Engineer: What are we starting from, and how does it sit? The target is large ribosomal subunit protein uL29 from Gemmatimonadota, and the binder is a nanobody.

Target: MNAQEIRDLTDDEIDVQIETARTELFDLRFRASFEETDTGMIGKTRRLVARLMTIRHERKQVGDTDG

Starting design: QVQLVESGGGPVEAGGSLRLSCAASGRTSSIYSMAWFRQAPGKEREFLSVLVWSDGSASIADSVKGRFTMSRDPAKITVYLQMNGLKPEDTAVYYCAASRLIIPKPSYMERFARDWGQGTQVTVSS

Modelled complex:
Amino acid sequence: MNAQEIRDLTDDEIDVQIETARTELFDLRFRASFEETDTGMIGKTRRLVARLMTIRHERKQVGDTDG
Amino acid sequence: QVQLVESGGGPVEAGGSLRLSCAASGRTSSIYSMAWFRQAPGKEREFLSVLVWSDGSASIADSVKGRFTMSRDPAKITVYLQMNGLKPEDTAVYYCAASRLIIPKPSYMERFARDWGQGTQVTVSS
Repeated sequence: MNAQEIRDLTDDEIDVQIETARTELFDLRFRASFEETDTGMIGKTRRLVARLMTIRHERKQVGDTDG
Repeated sequence: QVQLVESGGGPVEAGGSLRLSCAASGRTSSIYSMAWFRQAPGKEREFLSVLVWSDGSASIADSVKGRFTMSRDPAKITVYLQMNGLKPEDTAVYYCAASRLIIPKPSYMERFARDWGQGTQVTVSS
């Protein structure tokens, strides 16, 4: 999901996507310690979390400032 | 912006099998997950299964685990619900839903699904 697609999400949708992606990232890293996982999935999920958090942070700063 | 059309419902005898289809069209690039729900008369809508579009992995609700399976055909942008060992209590309208949730949880699918089909009736006679 690219930045433009994320900008089309509501704040609630972004928050849910962050929550589920962080949980998945934790599970992927935990399983990687004792079984083979798709090596691209950890990196892909980490980058997704980063993009979601960046856009959410921008919205939170605007919301905190406005009100 | 995404149209979902369910098919494959109808009458079936108890113990029988049906395969439901849900074909997606329109802005299908916005689909990240797809789910099946059902609603029997006088009951709340019930989650059945969800599929992650990127890898085709699916989760099935405990209430129908072992009888129902979910799959996809990425070339047709279509998901399926295979229903075996059907019972009269499976009688309901079956709905397909699509969302932008990349890692869907059942409770979030109902709240955040953006597109829903019209439903297909399944009637299981005893």

Analyst: All structures and binding effects here are model predictions, not experimental findings. Numbering is sequential along each chain, with no antibody scheme.

The binder's CDR3 lies against a largely helical, acidic surface. Its R100, L101 and I102 cover target M1, L9, Q17 and L48, while its I103, K105 and Y108 gather around target T20. Binder F112 rests on target D12, E13 and V16, and binder R114 forms a salt bridge with that E13. From CDR1, Y32 reaches target M1 and E5.

Engineer: What does Y32->L do in the first trial?

Analyst: Predicted affinity is about the same, so Y32 stays. Leucine still touches target M1 but cannot hydrogen-bond to target E5. Several CDR3 contacts also shift, so gains may offset losses.

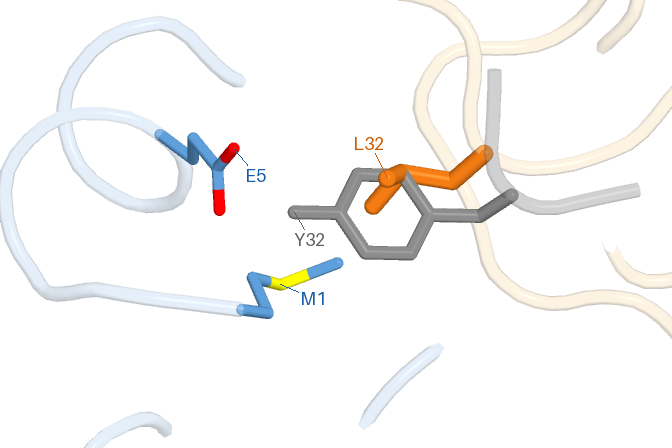
Y32->L beside target M1 and E5, with the old side chain gray, the new one orange and target residues blue. Here and below, any dashes link polar atoms that lie close in one sampled model; the description keeps to bonds found in a majority of the models.

Engineer: What about L101->Q + F112->T?

Analyst: The pair is predicted to bind worse. Binder L101 lay against target Q17, and F112 against target D12, E13 and V16. The variant cannot be placed reliably; lost hydrophobic packing is a plausible cause.

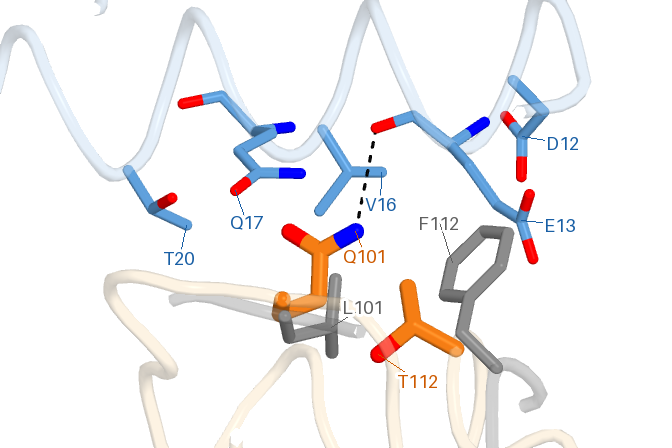
L101->Q + F112->T with target D12, E13, V16 and Q17.

Engineer: And S29->G + Y32->D + L101->Q + Y108->F?

Analyst: The calculation strongly disfavors it, and gives no dependable pose. Aspartate would put a negative charge near target E5, and phenylalanine lacks the hydroxyl for hydrogen bonding to target E19. Neither effect is isolated.

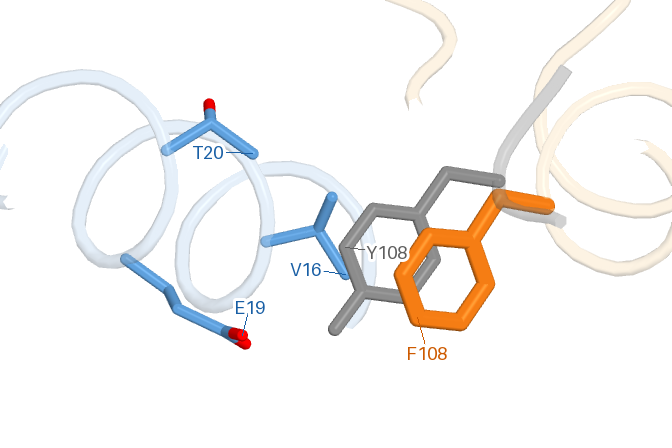
Y108->F laid onto the earlier design's pose, near target V16, E19 and T20.

Engineer: How does I102->V fare?

Analyst: It is predicted to bind better and becomes the working design. Valine is one carbon smaller, yet keeps the packing against target M1 and L48 and the backbone hydrogen bond to target Q17. These unchanged contacts do not explain the gain.

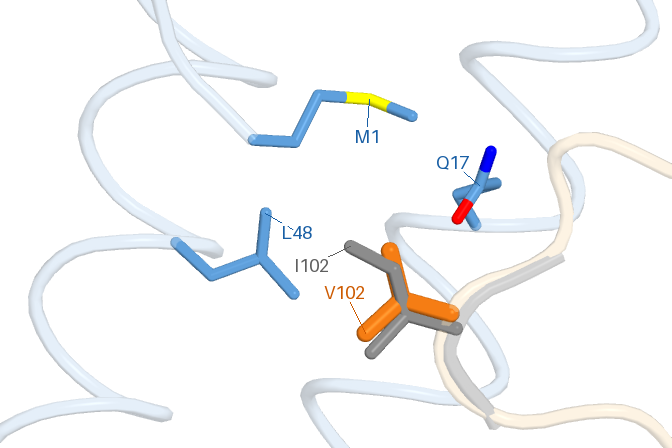
I102->V among target M1, Q17 and L48.

Engineer: From there, A58->T + Y108->H?

Analyst: That scores below the working design. Histidine keeps contact with target V16 but loses tyrosine's packing against target E19 and T20, along with the hydrogen bond to E19. That may be the cost, although binder position 58, in CDR2 and without a lasting contact, could act indirectly.

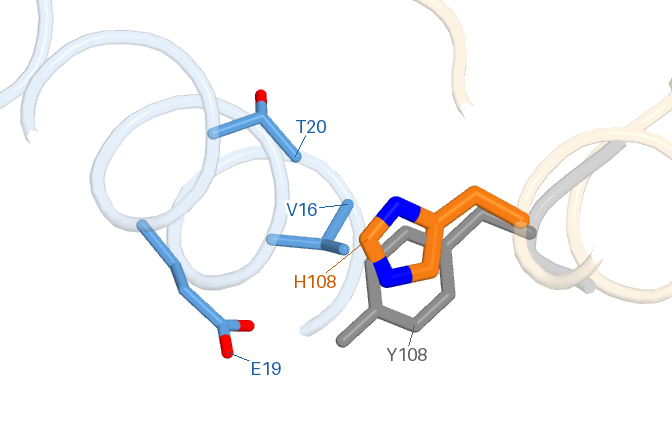
Y108->H facing target V16, E19 and T20.

Engineer: What happens with Y32->K + V52->I + V102->I + I103->L?

Analyst: Predicted affinity is higher, and all four mutations enter the working design, restoring I102. Binder K32 trades tyrosine's packing and hydrogen bond for a salt bridge with target E5, a sensible match for an acidic surface. Binder L103 only grazes target V16 and T20, where isoleucine lay against T20, A21 and E24, and binder position 52 stays off the interface. Neighboring CDR3 contacts rearrange too, so no single mutation earns the credit.

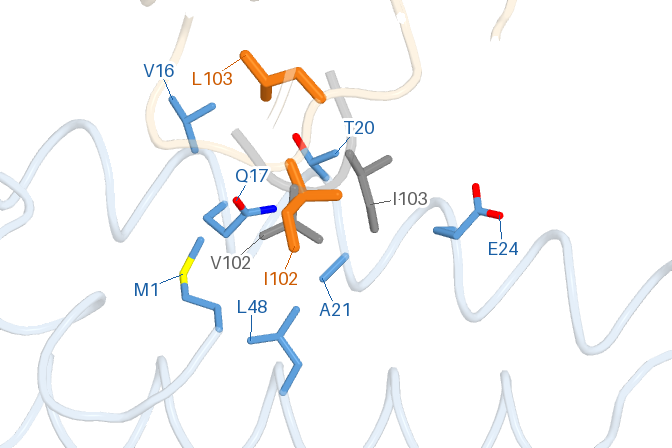
V102->I + I103->L with target M1, V16, Q17, T20, A21, E24 and L48.

Engineer: How about F112->K + R114->N?

Analyst: This is expected to hurt. Binder K112 gains a salt bridge to target D12 but retains the ring's packing only at target V16, while N114 loses the bridge to target E13. Binder R100 picks up that E13, apparently without making up the difference.

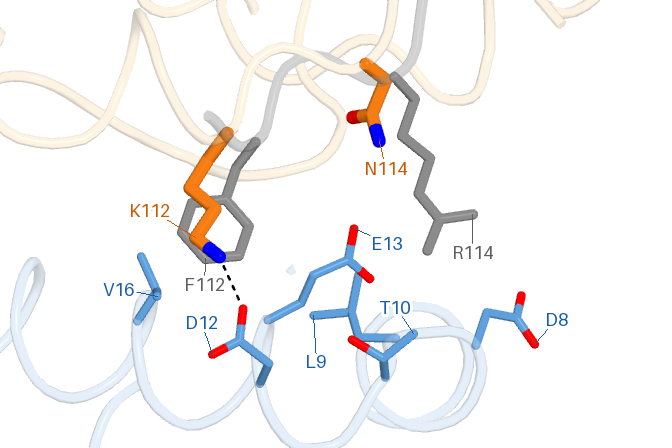
F112->K + R114->N near target D12, E13 and V16.

Engineer: What does K32->R + I102->D + L103->I + P104->S give?

Analyst: Lower predicted affinity. Binder R32 preserves the bridge to target E5 and adds contact with target M1. However, D102 loses its own packing on that methionine, and S104 gives up proline's contact with target T20. Making this stretch of CDR3 polar may be the problem.

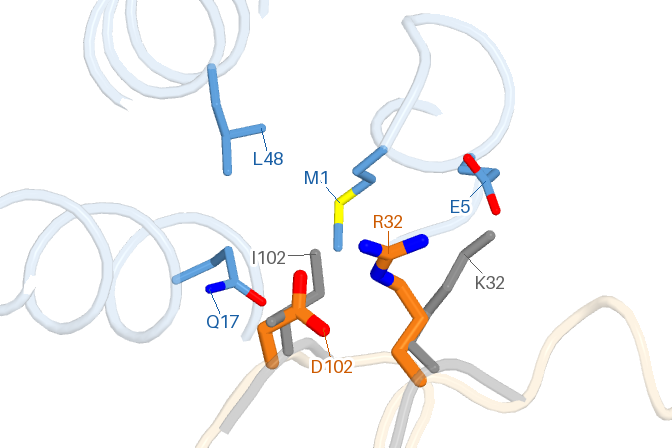
I102->D + K32->R with target M1, E5, Q17 and L48.

Engineer: And K32->R + A58->T + I102->S + P104->S?

Analyst: It scores far below the working design. The salt bridge to target E5 and backbone hydrogen bond to target Q17 survive, but the serines lose the packing against target M1 and T20. This suggests that those polar links need nonpolar contact alongside them.

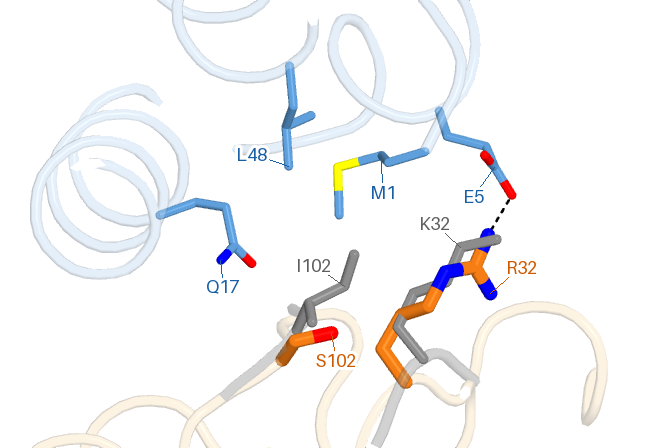
I102->S + K32->R beside target M1, E5, Q17 and L48.

Engineer: What about L101->K + I102->N?

Analyst: It is predicted to bind far worse. In the working design, L101 rests on target L9, E13 and Q17, and I102 on target M1. The variant's placement is uncertain, but polar side chains probably suit this patch poorly, even with a glutamate near the lysine.

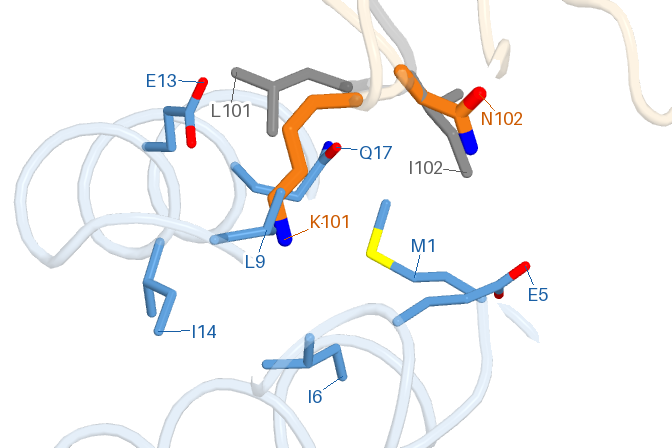
L101->K + I102->N laid onto the earlier design's pose, near target M1, L9, E13 and Q17.

Engineer: What does Y108->H do alone?

Analyst: The calculation rates it about level, and Y108 stays. Here histidine keeps both the contact with target V16 and the hydrogen bond to target E19. That bond was lost in the earlier histidine trial, which may explain the difference, though that variant also had A58->T and another background.

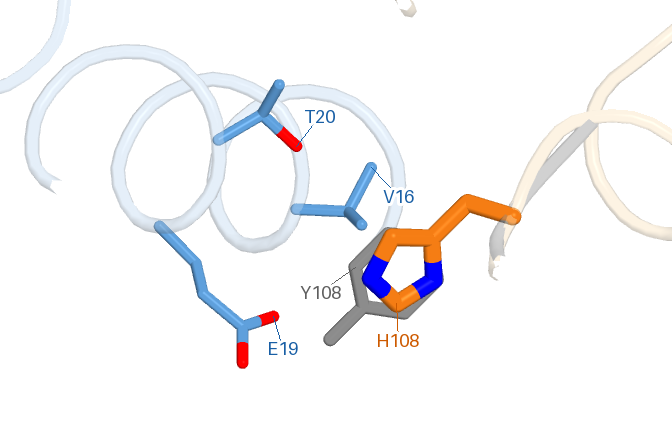
Y108->H alongside target V16, E19 and T20.

Engineer: How does R100->H + R114->A come out?

Analyst: It is expected to hurt badly, and no reliable pose emerges. Binder R100 lay against target L9, and R114 paired with target E13. Removing both arginines probably weakens attraction to this acidic region as well as disturbing those contacts.

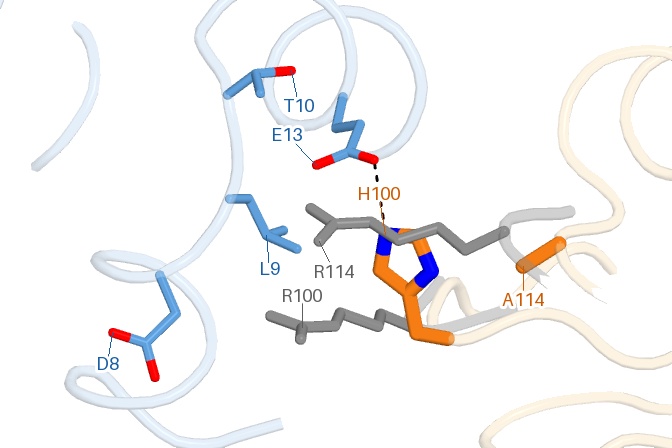
R100->H + R114->A with target D8, L9, T10 and E13.

Engineer: And S29->I + I102->S + P104->R + Y108->G?

Analyst: The calculation disfavors it. Binder S102 loses target M1, R104 leaves target T20 and just brushes E24, and G108 has no side chain to offer target V16 or E19. Binder position 29 remains marginal. Any of the CDR3 losses could contribute.

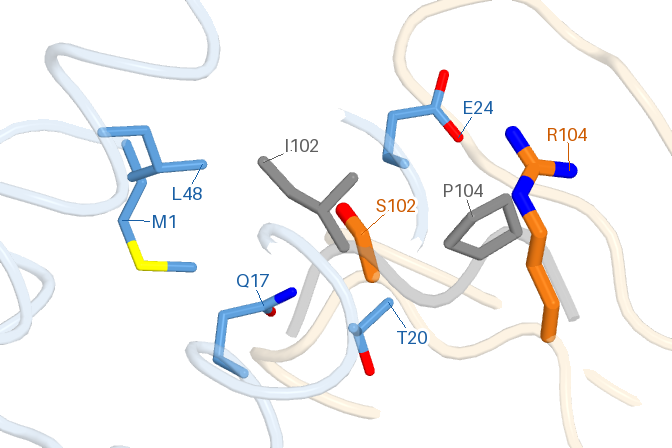
I102->S + P104->R near target M1, Q17, T20 and E24.

Engineer: What comes of R27->Y + K105->G?

Analyst: It scores above the working design, and both mutations are carried forward. Binder Y27, in CDR1, grazes target D8, where arginine had no lasting contact. G105 gives up a salt bridge that lysine was making to target D27, while binder L101 gains contact with target V16. Glycine may let the loop settle differently, but the contacts do not clearly explain the gain.

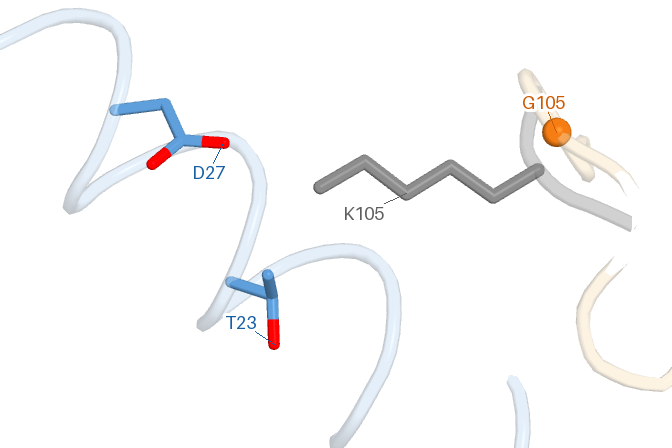
K105->G beside target T23 and D27.

Engineer: What about Y108->N + R114->G?

Analyst: Predicted affinity is far lower. The mutations remove the ring that met target V16 and E19 and the charge that paired with target E13. Losing both probably undermines this side of CDR3, although the new arrangement is unresolved.

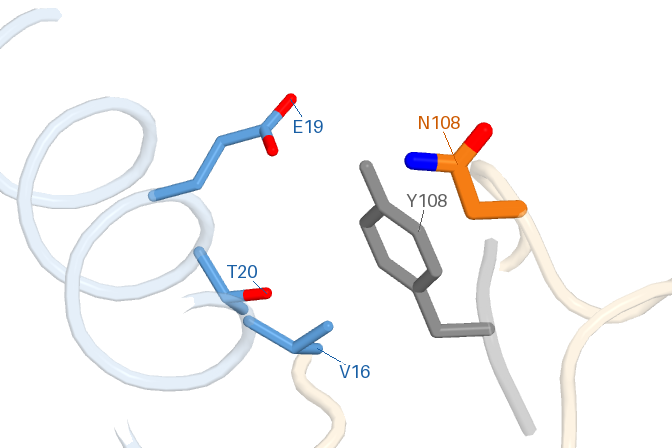
Y108->N laid onto the earlier design's pose, with target V16, E19 and T20.

Engineer: How does S29->G + I102->A + L103->R + Y108->R fare?

Analyst: It is strongly disfavored by the calculation, with no trustworthy placement. Alanine offers less surface to target M1, and arginine replaces the ring over target V16. Adding positive charge does not appear sufficient to compensate.

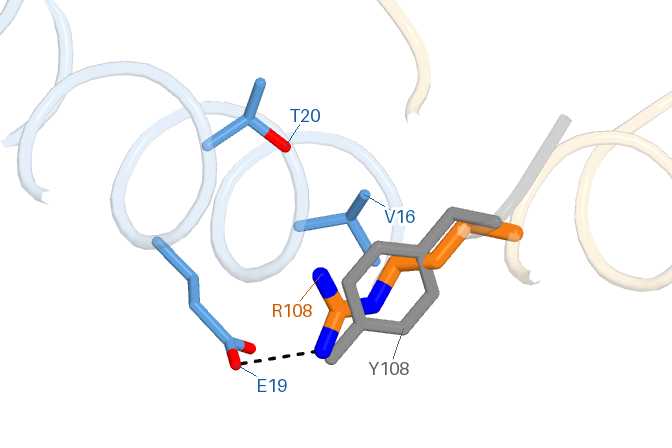
Y108->R near target V16, E19 and T20.

Engineer: And S29->N + R100->I?

Analyst: That is predicted to bind much worse. Binder N29 loses a faint contact with target E5. I100 still touches target L9, but binder L101, I102 and P104 lose target V16, M1 and T20, respectively. Arginine may therefore support the loop's position or supply useful charge, though this trial does not isolate it.

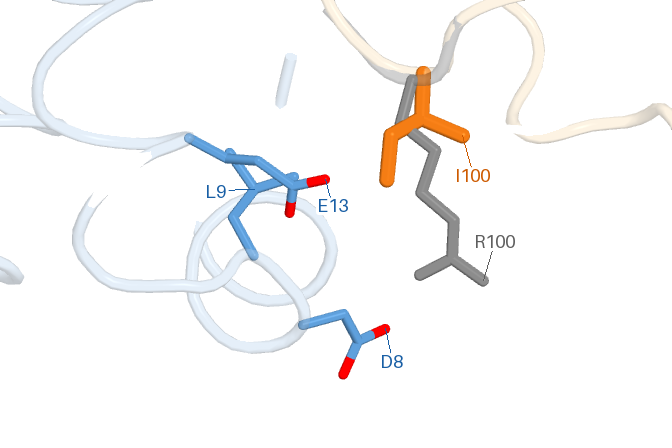
R100->I with target D8, L9 and E13.

Engineer: What does R100->P + F112->L do?

Analyst: It scores far below the working design, and its contacts cannot be read with confidence. Proline could distort the loop beside target L9, while leucine lacks the broad ring that covered target D12, E13 and V16.

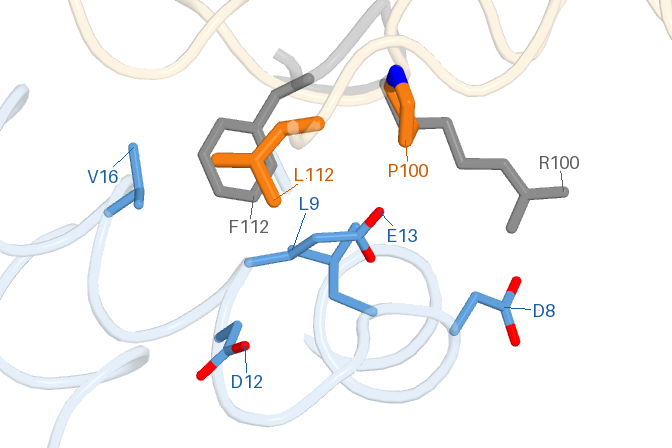
F112->L + R100->P beside target L9, D12, E13 and V16.

Engineer: How about Y27->R + K32->Y + A58->T + L103->I?

Analyst: The combination is expected to hurt greatly, and yields no dependable pose. Tyrosine cannot keep lysine's salt bridge to target E5. Still, three of these mutations restore starting residues, so the large drop may reflect the changed background or T58.

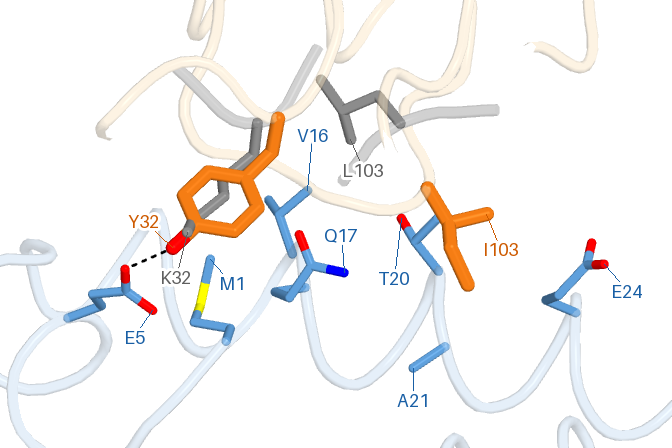
L103->I + K32->Y with target M1, E5, V16, T20, A21 and E24.

Engineer: Which design is best overall?

Analyst: The one carrying R27->Y + Y32->K + V52->I + I103->L + K105->G. It is predicted to bind far better than the start, with moderate confidence in the modelled interface.

Final design: QVQLVESGGGPVEAGGSLRLSCAASGYTSSIKSMAWFRQAPGKEREFLSVLIWSDGSASIADSVKGRFTMSRDPAKITVYLQMNGLKPEDTAVYYCAASRLILPGPSYMERFARDWGQGTQVTVSS

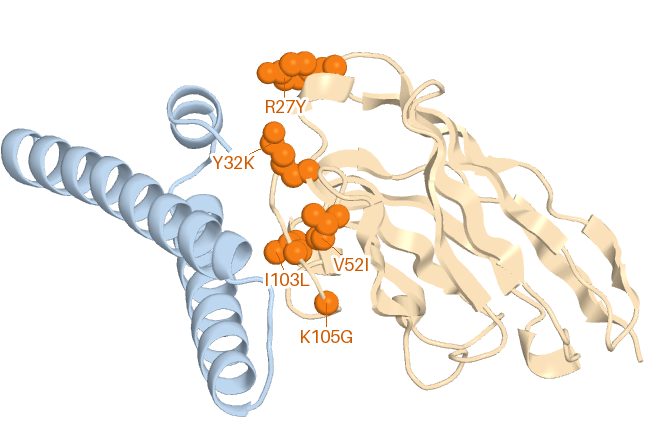
The final complex, with the target pale blue, the binder pale orange and side chains that differ from the start as orange spheres.

Engineer: So what does this target want from a binder?

Analyst: The predictions favor a hydrophobic CDR3 patch flanked by well-placed positive charges. Binder L101 covers target L9, E13, V16 and Q17. Binder position 102 suits isoleucine or valine against target M1, with a backbone hydrogen bond to target Q17. Binder P104 meets target T20, and F112 spreads over target D12, E13 and V16. At binder position 108, they favor a ring that touches target V16 and hydrogen-bonds to E19: tyrosine or, in one background, histidine.

Around that patch, they favor binder K32 opposite target E5, R114 opposite target E13, and R100 against target L9. Not every salt bridge is needed, since binder K105 could go.

They disfavor variants that make binder positions 101, 102 or 104 polar, remove the rings at 108 or 112, or replace R100 or R114. These mutations came in groups, so the overall pattern is better supported than any rule for a single position.